# Reviewing a nanobody against a Bacillales peptidyl-tRNA hydrolase

Target peptidyl-tRNA hydrolase: MDIKQYLLVNKEVELSPGKLAVQTAHTAARFERAVAKGIYPPLFSTDSYEAWVSGEEKKIAVRASQKQMEKLEAEGWICVRDNGHTEVEAGTLTVVISPPLSPEELPGWLKRLQLYK

Starting nanobody: QVQLVESGGGLVQAGGSLRLSCAASGRTQGLIIYGWFRQAPGKEREIVGAIDLLEDTTYYADSVRGRVTISRDYAQNTVYLQMNSLKPEDTAVYYCAATPKSLPPGRLSESDYRYWGQGTQVTVSS

Predicted complex (target, then binder):
Amino acid sequence: MDIKQYLLVNKEVELSPGKLAVQTAHTAARFERAVAKGIYPPLFSTDSYEAWVSGEEKKIAVRASQKQMEKLEAEGWICVRDNGHTEVEAGTLTVVISPPLSPEELPGWLKRLQLYK
Amino acid sequence: QVQLVESGGGLVQAGGSLRLSCAASGRTQGLIIYGWFRQAPGKEREIVGAIDLLEDTTYYADSVRGRVTISRDYAQNTVYLQMNSLKPEDTAVYYCAATPKSLPPGRLSESDYRYWGQGTQVTVSS
Repeated sequence: MDIKQYLLVNKEVELSPGKLAVQTAHTAARFERAVAKGIYPPLFSTDSYEAWVSGEEKKIAVRASQKQMEKLEAEGWICVRDNGHTEVEAGTLTVVISPPLSPEELPGWLKRLQLYK
Repeated sequence: QVQLVESGGGLVQAGGSLRLSCAASGRTQGLIIYGWFRQAPGKEREIVGAIDLLEDTTYYADSVRGRVTISRDYAQNTVYLQMNSLKPEDTAVYYCAATPKSLPPGRLSESDYRYWGQGTQVTVSS
């Protein structure tokens, strides 16, 4: 019953509060558009999504490394890149978002990530 | 394990039209950006255009502007390249490519594309 959607924020990129707010909003909106089009990222469960949408739609922000976020992008996780904070040509990953996950669906590596404060 | 297979190539007269298909199979989850590239004999491979299947946005190179359209079959895992008003200089091997990289199609370079098809030959006779 404690179903949460995780926002993985790049701990190696400095984001002002306003930029962080916009980047997370953009990422969440992309996730919902993907679901609406039947594009489901890894670990997506229809049952968990429907239970989560019917409840509080809890989200939690956690810290992730650039390397880990690039791996998740390659695996098909929904994410956002931003050109304004990096020297890289394609921009740097700022936020990666999970589907809503129950405790049983939550990977151990994701459970161990530190909260974004 | 993603496979991209192009089809629909062949010989066509100048001024004609041709529709290429790119069928994607395997672990295609998260592959929302598809690009079409071409390589003429003795030339560097160049982008023709790309599509973002999530945002339904497209990008087209100036060299083919107004003559090509990239579309998708919503029910199938297939992307199309419609080419019209073909010219002899459109003769090339055409490649389908895909990437999980989260950027608009017009901001991606060839090196951003991870998966590539084998190519299909298009020959435009004068």

The site included a target helix bearing R30, R33, A34 and K37, the following loop from I39 to P42, and a second patch around E73, A74, C79 and R81. Initially, the binder's CDR1 met the loop, CDR2 the basic helix, and CDR3 the second patch.

All structures and outcomes here were computed, with designs judged at their predicted interface, and none was measured. Each step edited the template, the best design up to that point. Numbering is sequential along each chain, not an antibody scheme, and residues are the binder's unless assigned to the target.

## Step 1: L54R and L103F

In CDR2, L54 lay against target R30, R33 and A34, its backbone hydrogen-bonded to target K37. In CDR3, L103 rested on target R81. With arginine and phenylalanine in their places, the design was predicted to bind far worse and had no reliable pose. Arginine may have been repelled by the basic helix, though either edit could have been responsible.

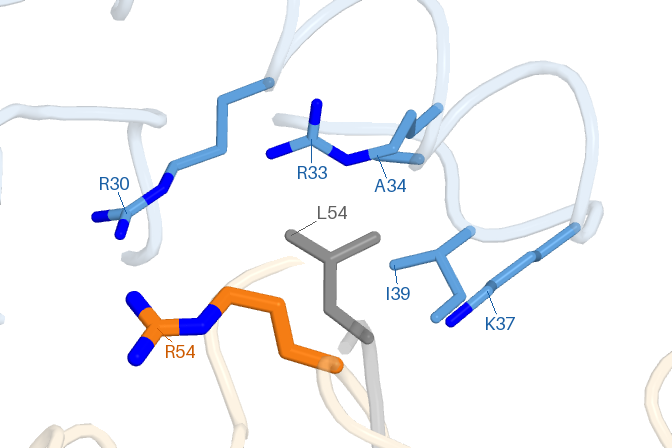
L54R beside target R30, R33, A34 and K37, with the old side chain gray, the new one orange and target residues blue. Here and below, any dashes link polar atoms that lie close in one sampled model; the text counts only contacts that most of the models share.

## Step 2: Q29D and L103R

Q29, in CDR1, touched target Y40, P41 and P42 and hydrogen-bonded to the backbone of the first two; L103 still lay on target R81. The modelled interaction got stronger, and this pair entered the template.

In a shifted pose, D29 leaned on target Y40 and bonded to it backbone to backbone. R103 formed a salt bridge with target E73, which may have outweighed its proximity to the positive target R81. Neither edit was tested alone.

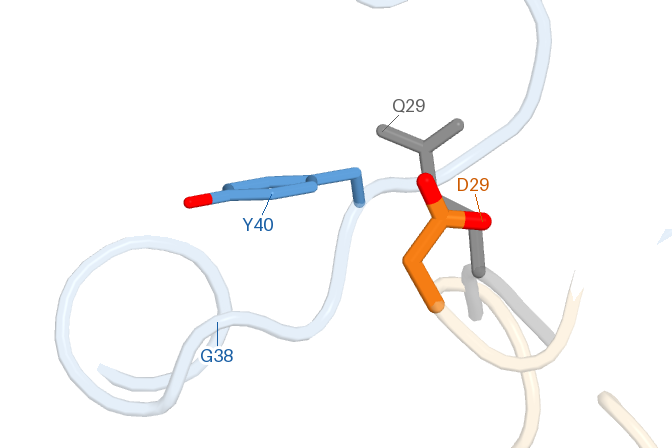
Q29D near target G38 and Y40, with the old binder overlaid on the new pose.

## Step 3: L53V

L53, in CDR2, only grazed target K37 and I39. Shortening it to valine was disfavored by the calculation. V53 grazed the same residues, but contacts changed elsewhere, and D29 lost its hold on target Y40. The leucine may have helped position the binding loops.

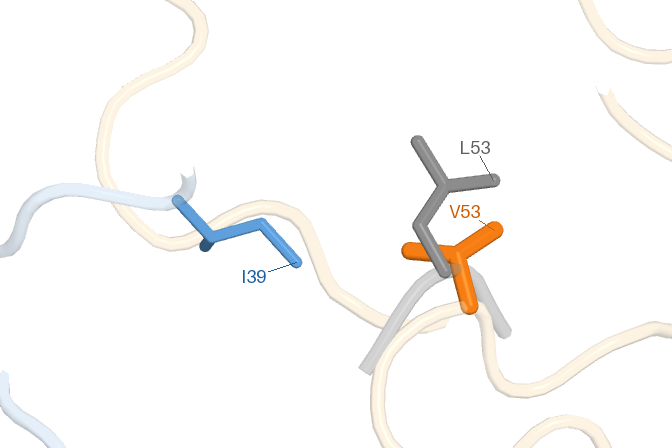
L53V next to target I39.

## Step 4: D29S and R103L

These edits replaced D29, which held target Y40, and R103, which paired with target E73. The variant came out behind in the prediction.

The pose moved: S29 bonded to the target's Y40 backbone and touched its P41, while L103 returned to target R81. Losing the salt bridge may have mattered, as may K101 now sitting near the like charge of target R81.

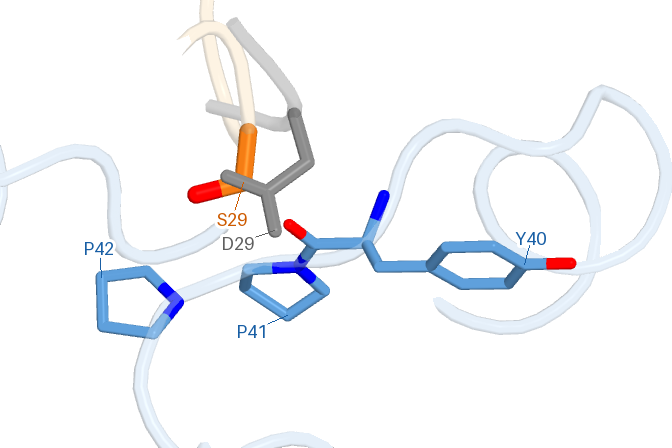
D29S by target Y40, P41 and P42, with the old binder overlaid on the new pose.

## Step 5: D29A and D56W

Alanine replaced D29 at target Y40, and tryptophan replaced D56, the CDR2 salt-bridge partner of target K37. Together they were expected to reduce affinity sharply, and no dependable pose emerged. Trading a complementary charge for a bulky ring was a plausible cause, although the alanine could have contributed.

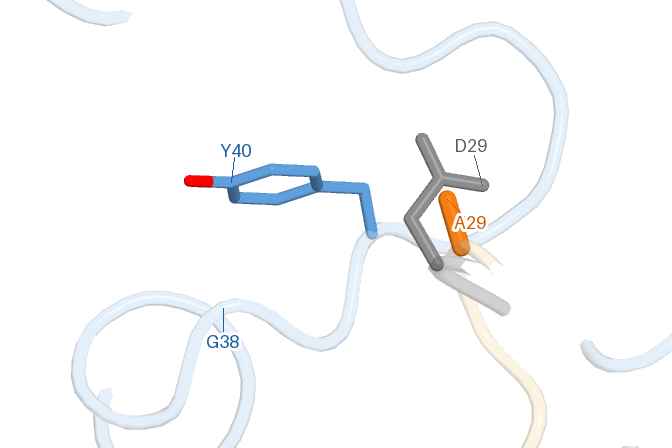
D29A near target G38 and Y40.

## Step 6: D29F and R114Q

D29 contacted target Y40, while R114, in CDR3, hydrogen-bonded to the backbone of target A74. The calculation favored phenylalanine and glutamine here, and both were carried forward.

F29 settled against target P41 and P42, and neighboring G30 took over the backbone bond to target Y40. Q114 kept the bond to target A74 without a positive charge. Aromatic rings pack well on prolines, which offered one explanation, but the two contributions were not separated.

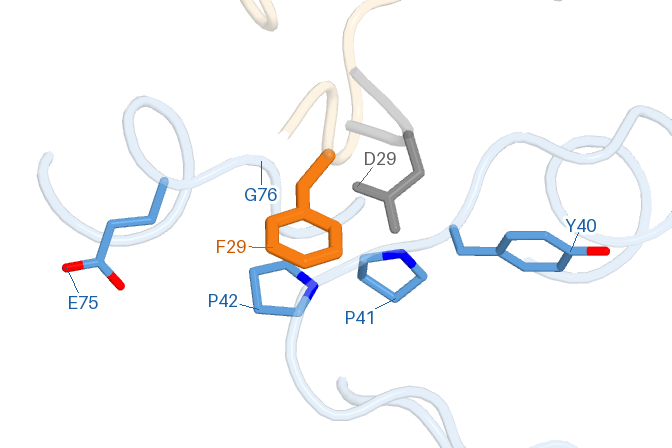
D29F by target Y40, P41 and P42, with the old binder overlaid on the new pose.

## Step 7: E55P

E55, in CDR2, formed salt bridges with target R30 and R33. With proline there, the modelled interaction got weaker. P55 merely brushed target K37, and the backbone bond from L54 switched from target K37 to target R30. Proline probably cost both charge pairing and the original loop geometry.

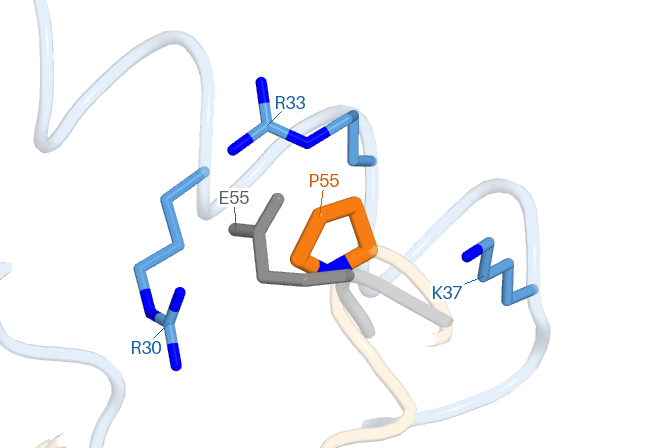
E55P facing target R30, R33 and K37.

## Step 8: L54G and P100I

L54 covered part of the basic helix, and P100, in CDR3, touched target A74. The glycine and isoleucine variant fell far behind in the prediction, with no trustworthy placement. Glycine removed a packing side chain and isoleucine removed proline's backbone constraint, so both loops may have loosened.

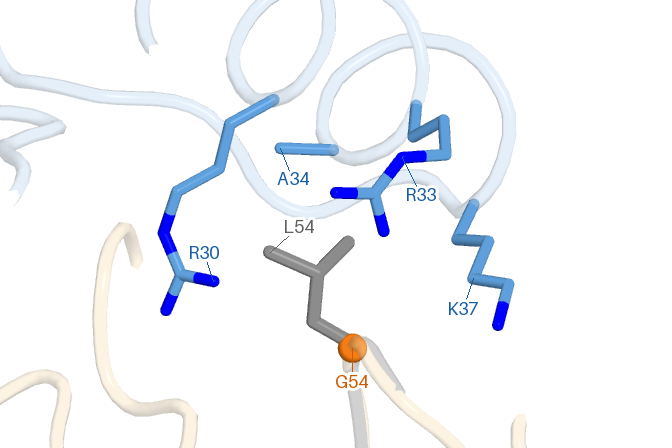
L54G against target R30, R33, A34 and K37.

## Step 9: G30H and L54S

Histidine replaced G30, whose backbone bonded to target Y40, and serine replaced L54 on the helix. Predicted binding was much worse, and the pose was uncertain. Serine could offer little of leucine's nonpolar surface, and histidine may have disturbed CDR1's close backbone approach.

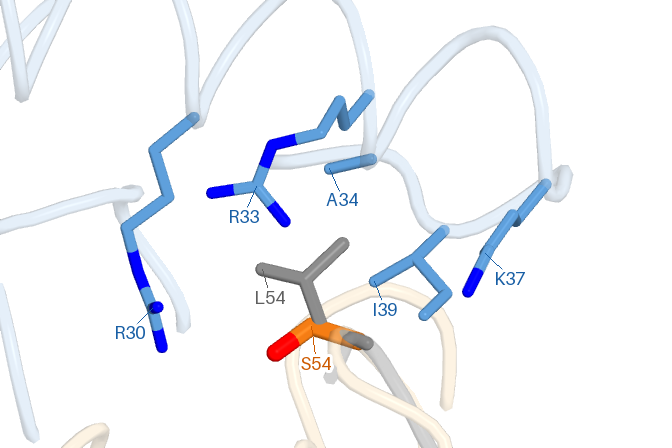
L54S beside target R30, R33, A34 and K37.

## Step 10: L53M

L53, still in light contact with target K37 and I39, became methionine. This edit was expected to reduce affinity. M53 gained a backbone hydrogen bond to target K37, so the contacts did not explain the loss. As with valine, the fit within the loop may have suffered.

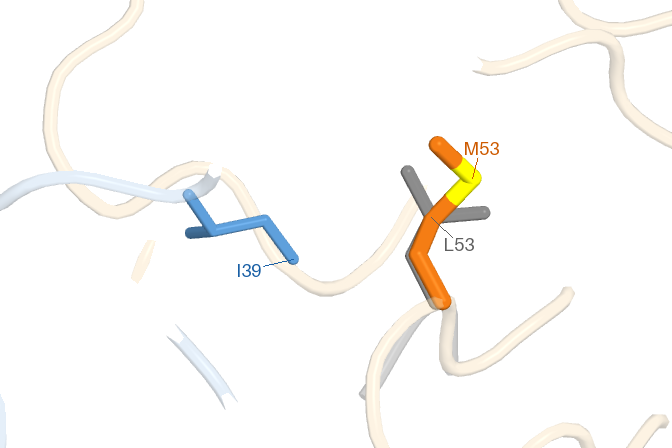
L53M next to target I39.

## Step 11: F29L and L54Q

F29 lay on target P41 and P42, and L54 on the helix around target A34. The calculation strongly disfavored leucine and glutamine at these positions and could not place the binder with confidence. Losing the aromatic ring, adding a polar amide to a packing site, or both could have accounted for it.

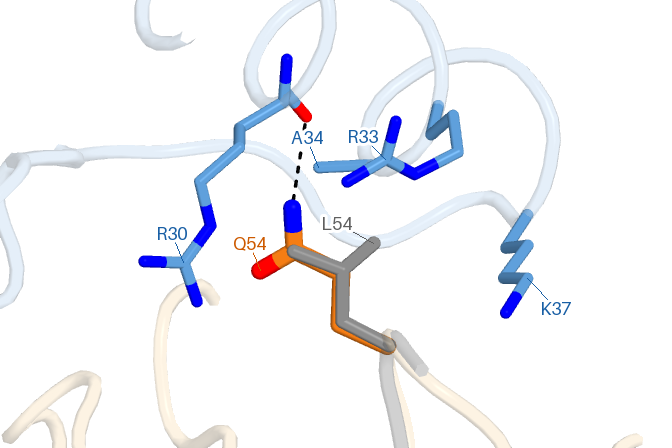
L54Q near target R30, R33, A34 and K37.

## Step 12: L53Q and L54Y

Both CDR2 leucines changed: L53, at the edge of target K37 and I39, and L54, against the helix. The modelled interaction got far weaker, leaving no credible pose. Tyrosine may have been too large for the spot over target A34, but other edits at position 53 had been disfavored on their own.

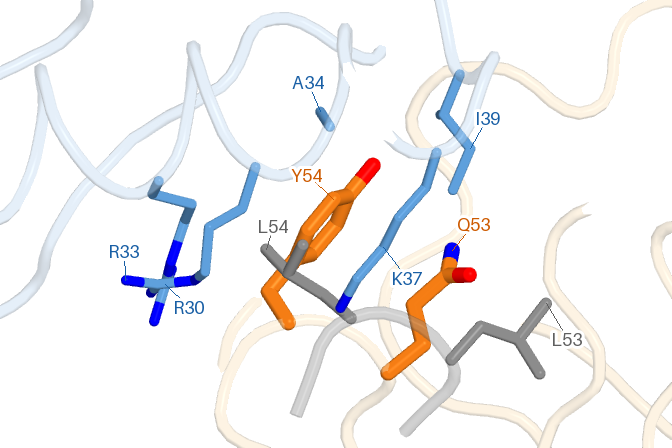
L54Y and L53Q beside target R30, R33, A34, K37 and I39.

## Step 13: S102P

S102, in CDR3, hydrogen-bonded to target E73 through backbone and side chain and touched target C79. Proline left predicted binding about the same, and the template kept serine.

P102 lay along target C79, V80 and R81, while K101 gained a salt bridge with target E73. These contacts may have offset the lost hydrogen bonds.

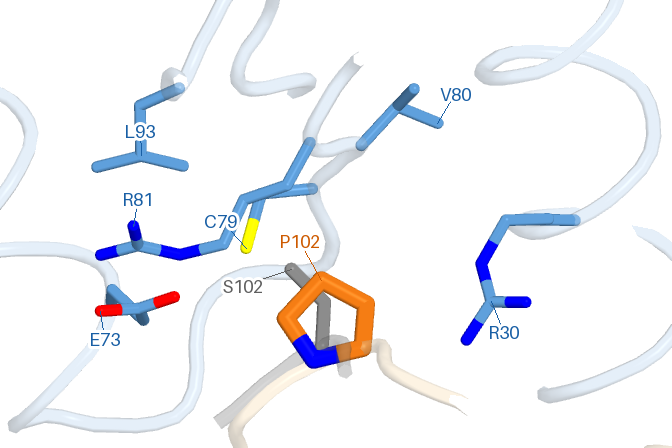
S102P among target E73, C79, V80 and R81.

## Step 14: G30K and S102F

Lysine replaced G30 at target Y40, and phenylalanine replaced S102 at target E73 and C79. The pair was predicted to bind much worse, without a convincing pose. Both edits put large side chains where small residues had approached the target closely, so crowding at either was possible.

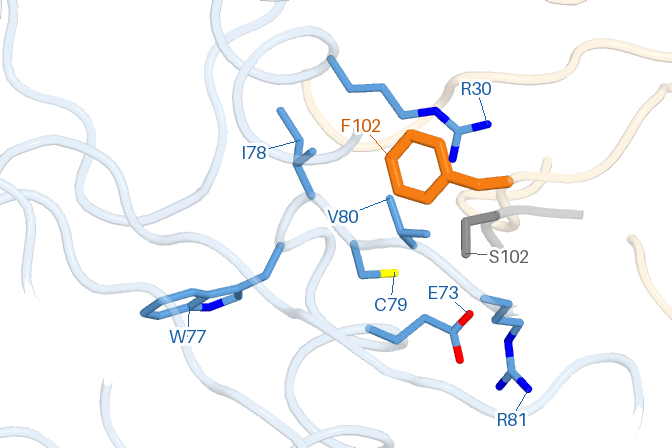
S102F near target E73, I78, C79 and R81.

## Step 15: K101S

K101, in CDR3, made only glancing contact with target E73. Serine came out far ahead in the prediction and joined the template.

S101 itself hardly touched target R30 and E73, but P100 gained contact with target G76, and S102 with target R81. Removing a long, positive side chain near the target's arginines probably let CDR3 seat more closely.

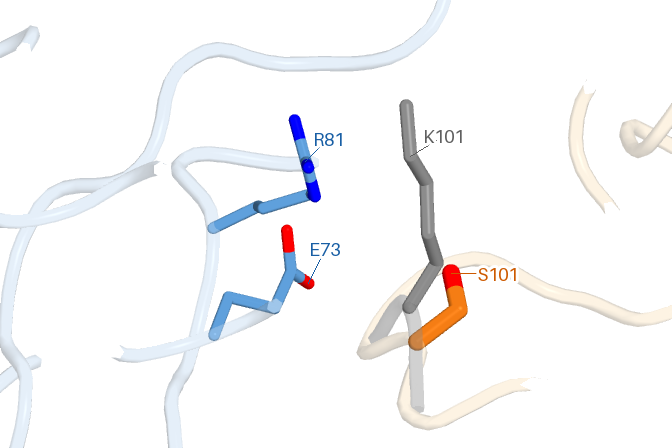
K101S near target E73 and R81.

## What the predictions favor

The best design came from step 15 and carried Q29F, K101S, L103R and R114Q. It had a confidently modelled interface and was predicted to bind far better than the start.

Final nanobody: QVQLVESGGGLVQAGGSLRLSCAASGRTFGLIIYGWFRQAPGKEREIVGAIDLLEDTTYYADSVRGRVTISRDYAQNTVYLQMNSLKPEDTAVYYCAATPSSRPPGRLSESDYQYWGQGTQVTVSS

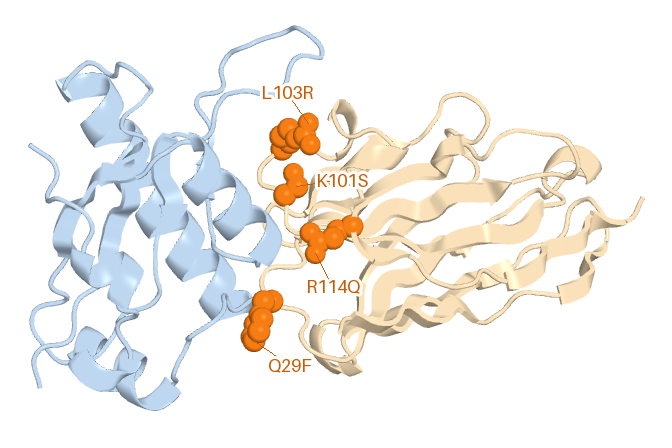
The final complex, with the target pale blue, the binder pale orange and side chains that differ from the start as orange spheres.

At the target's basic helix, the predictions favor leucine at binder position 54, flanked by L53 and the acidic E55 and D56, which pair with target R30, R33 and K37. Every replacement of L54 accompanied a large predicted loss, though always with a second edit. Replacing L53 or E55 alone was also disfavored.

At the target's Y40 to P42 loop, they favor an aromatic residue at 29 to cover the prolines, with glycine at 30 supplying a backbone bond.

At the second patch, they favor compact CDR3 residues: P100 on target A74 and G76, serine at 101, and serine or proline at 102. Q114 reaches the target's A74 backbone. R103 ended up lying on target R81 and A90 without its earlier salt bridge, so the case for its charge is uncertain. The calculations argue against lysine at 101 and, more tentatively, against bulky residues at 30 and 102 or giving up the acid at 56.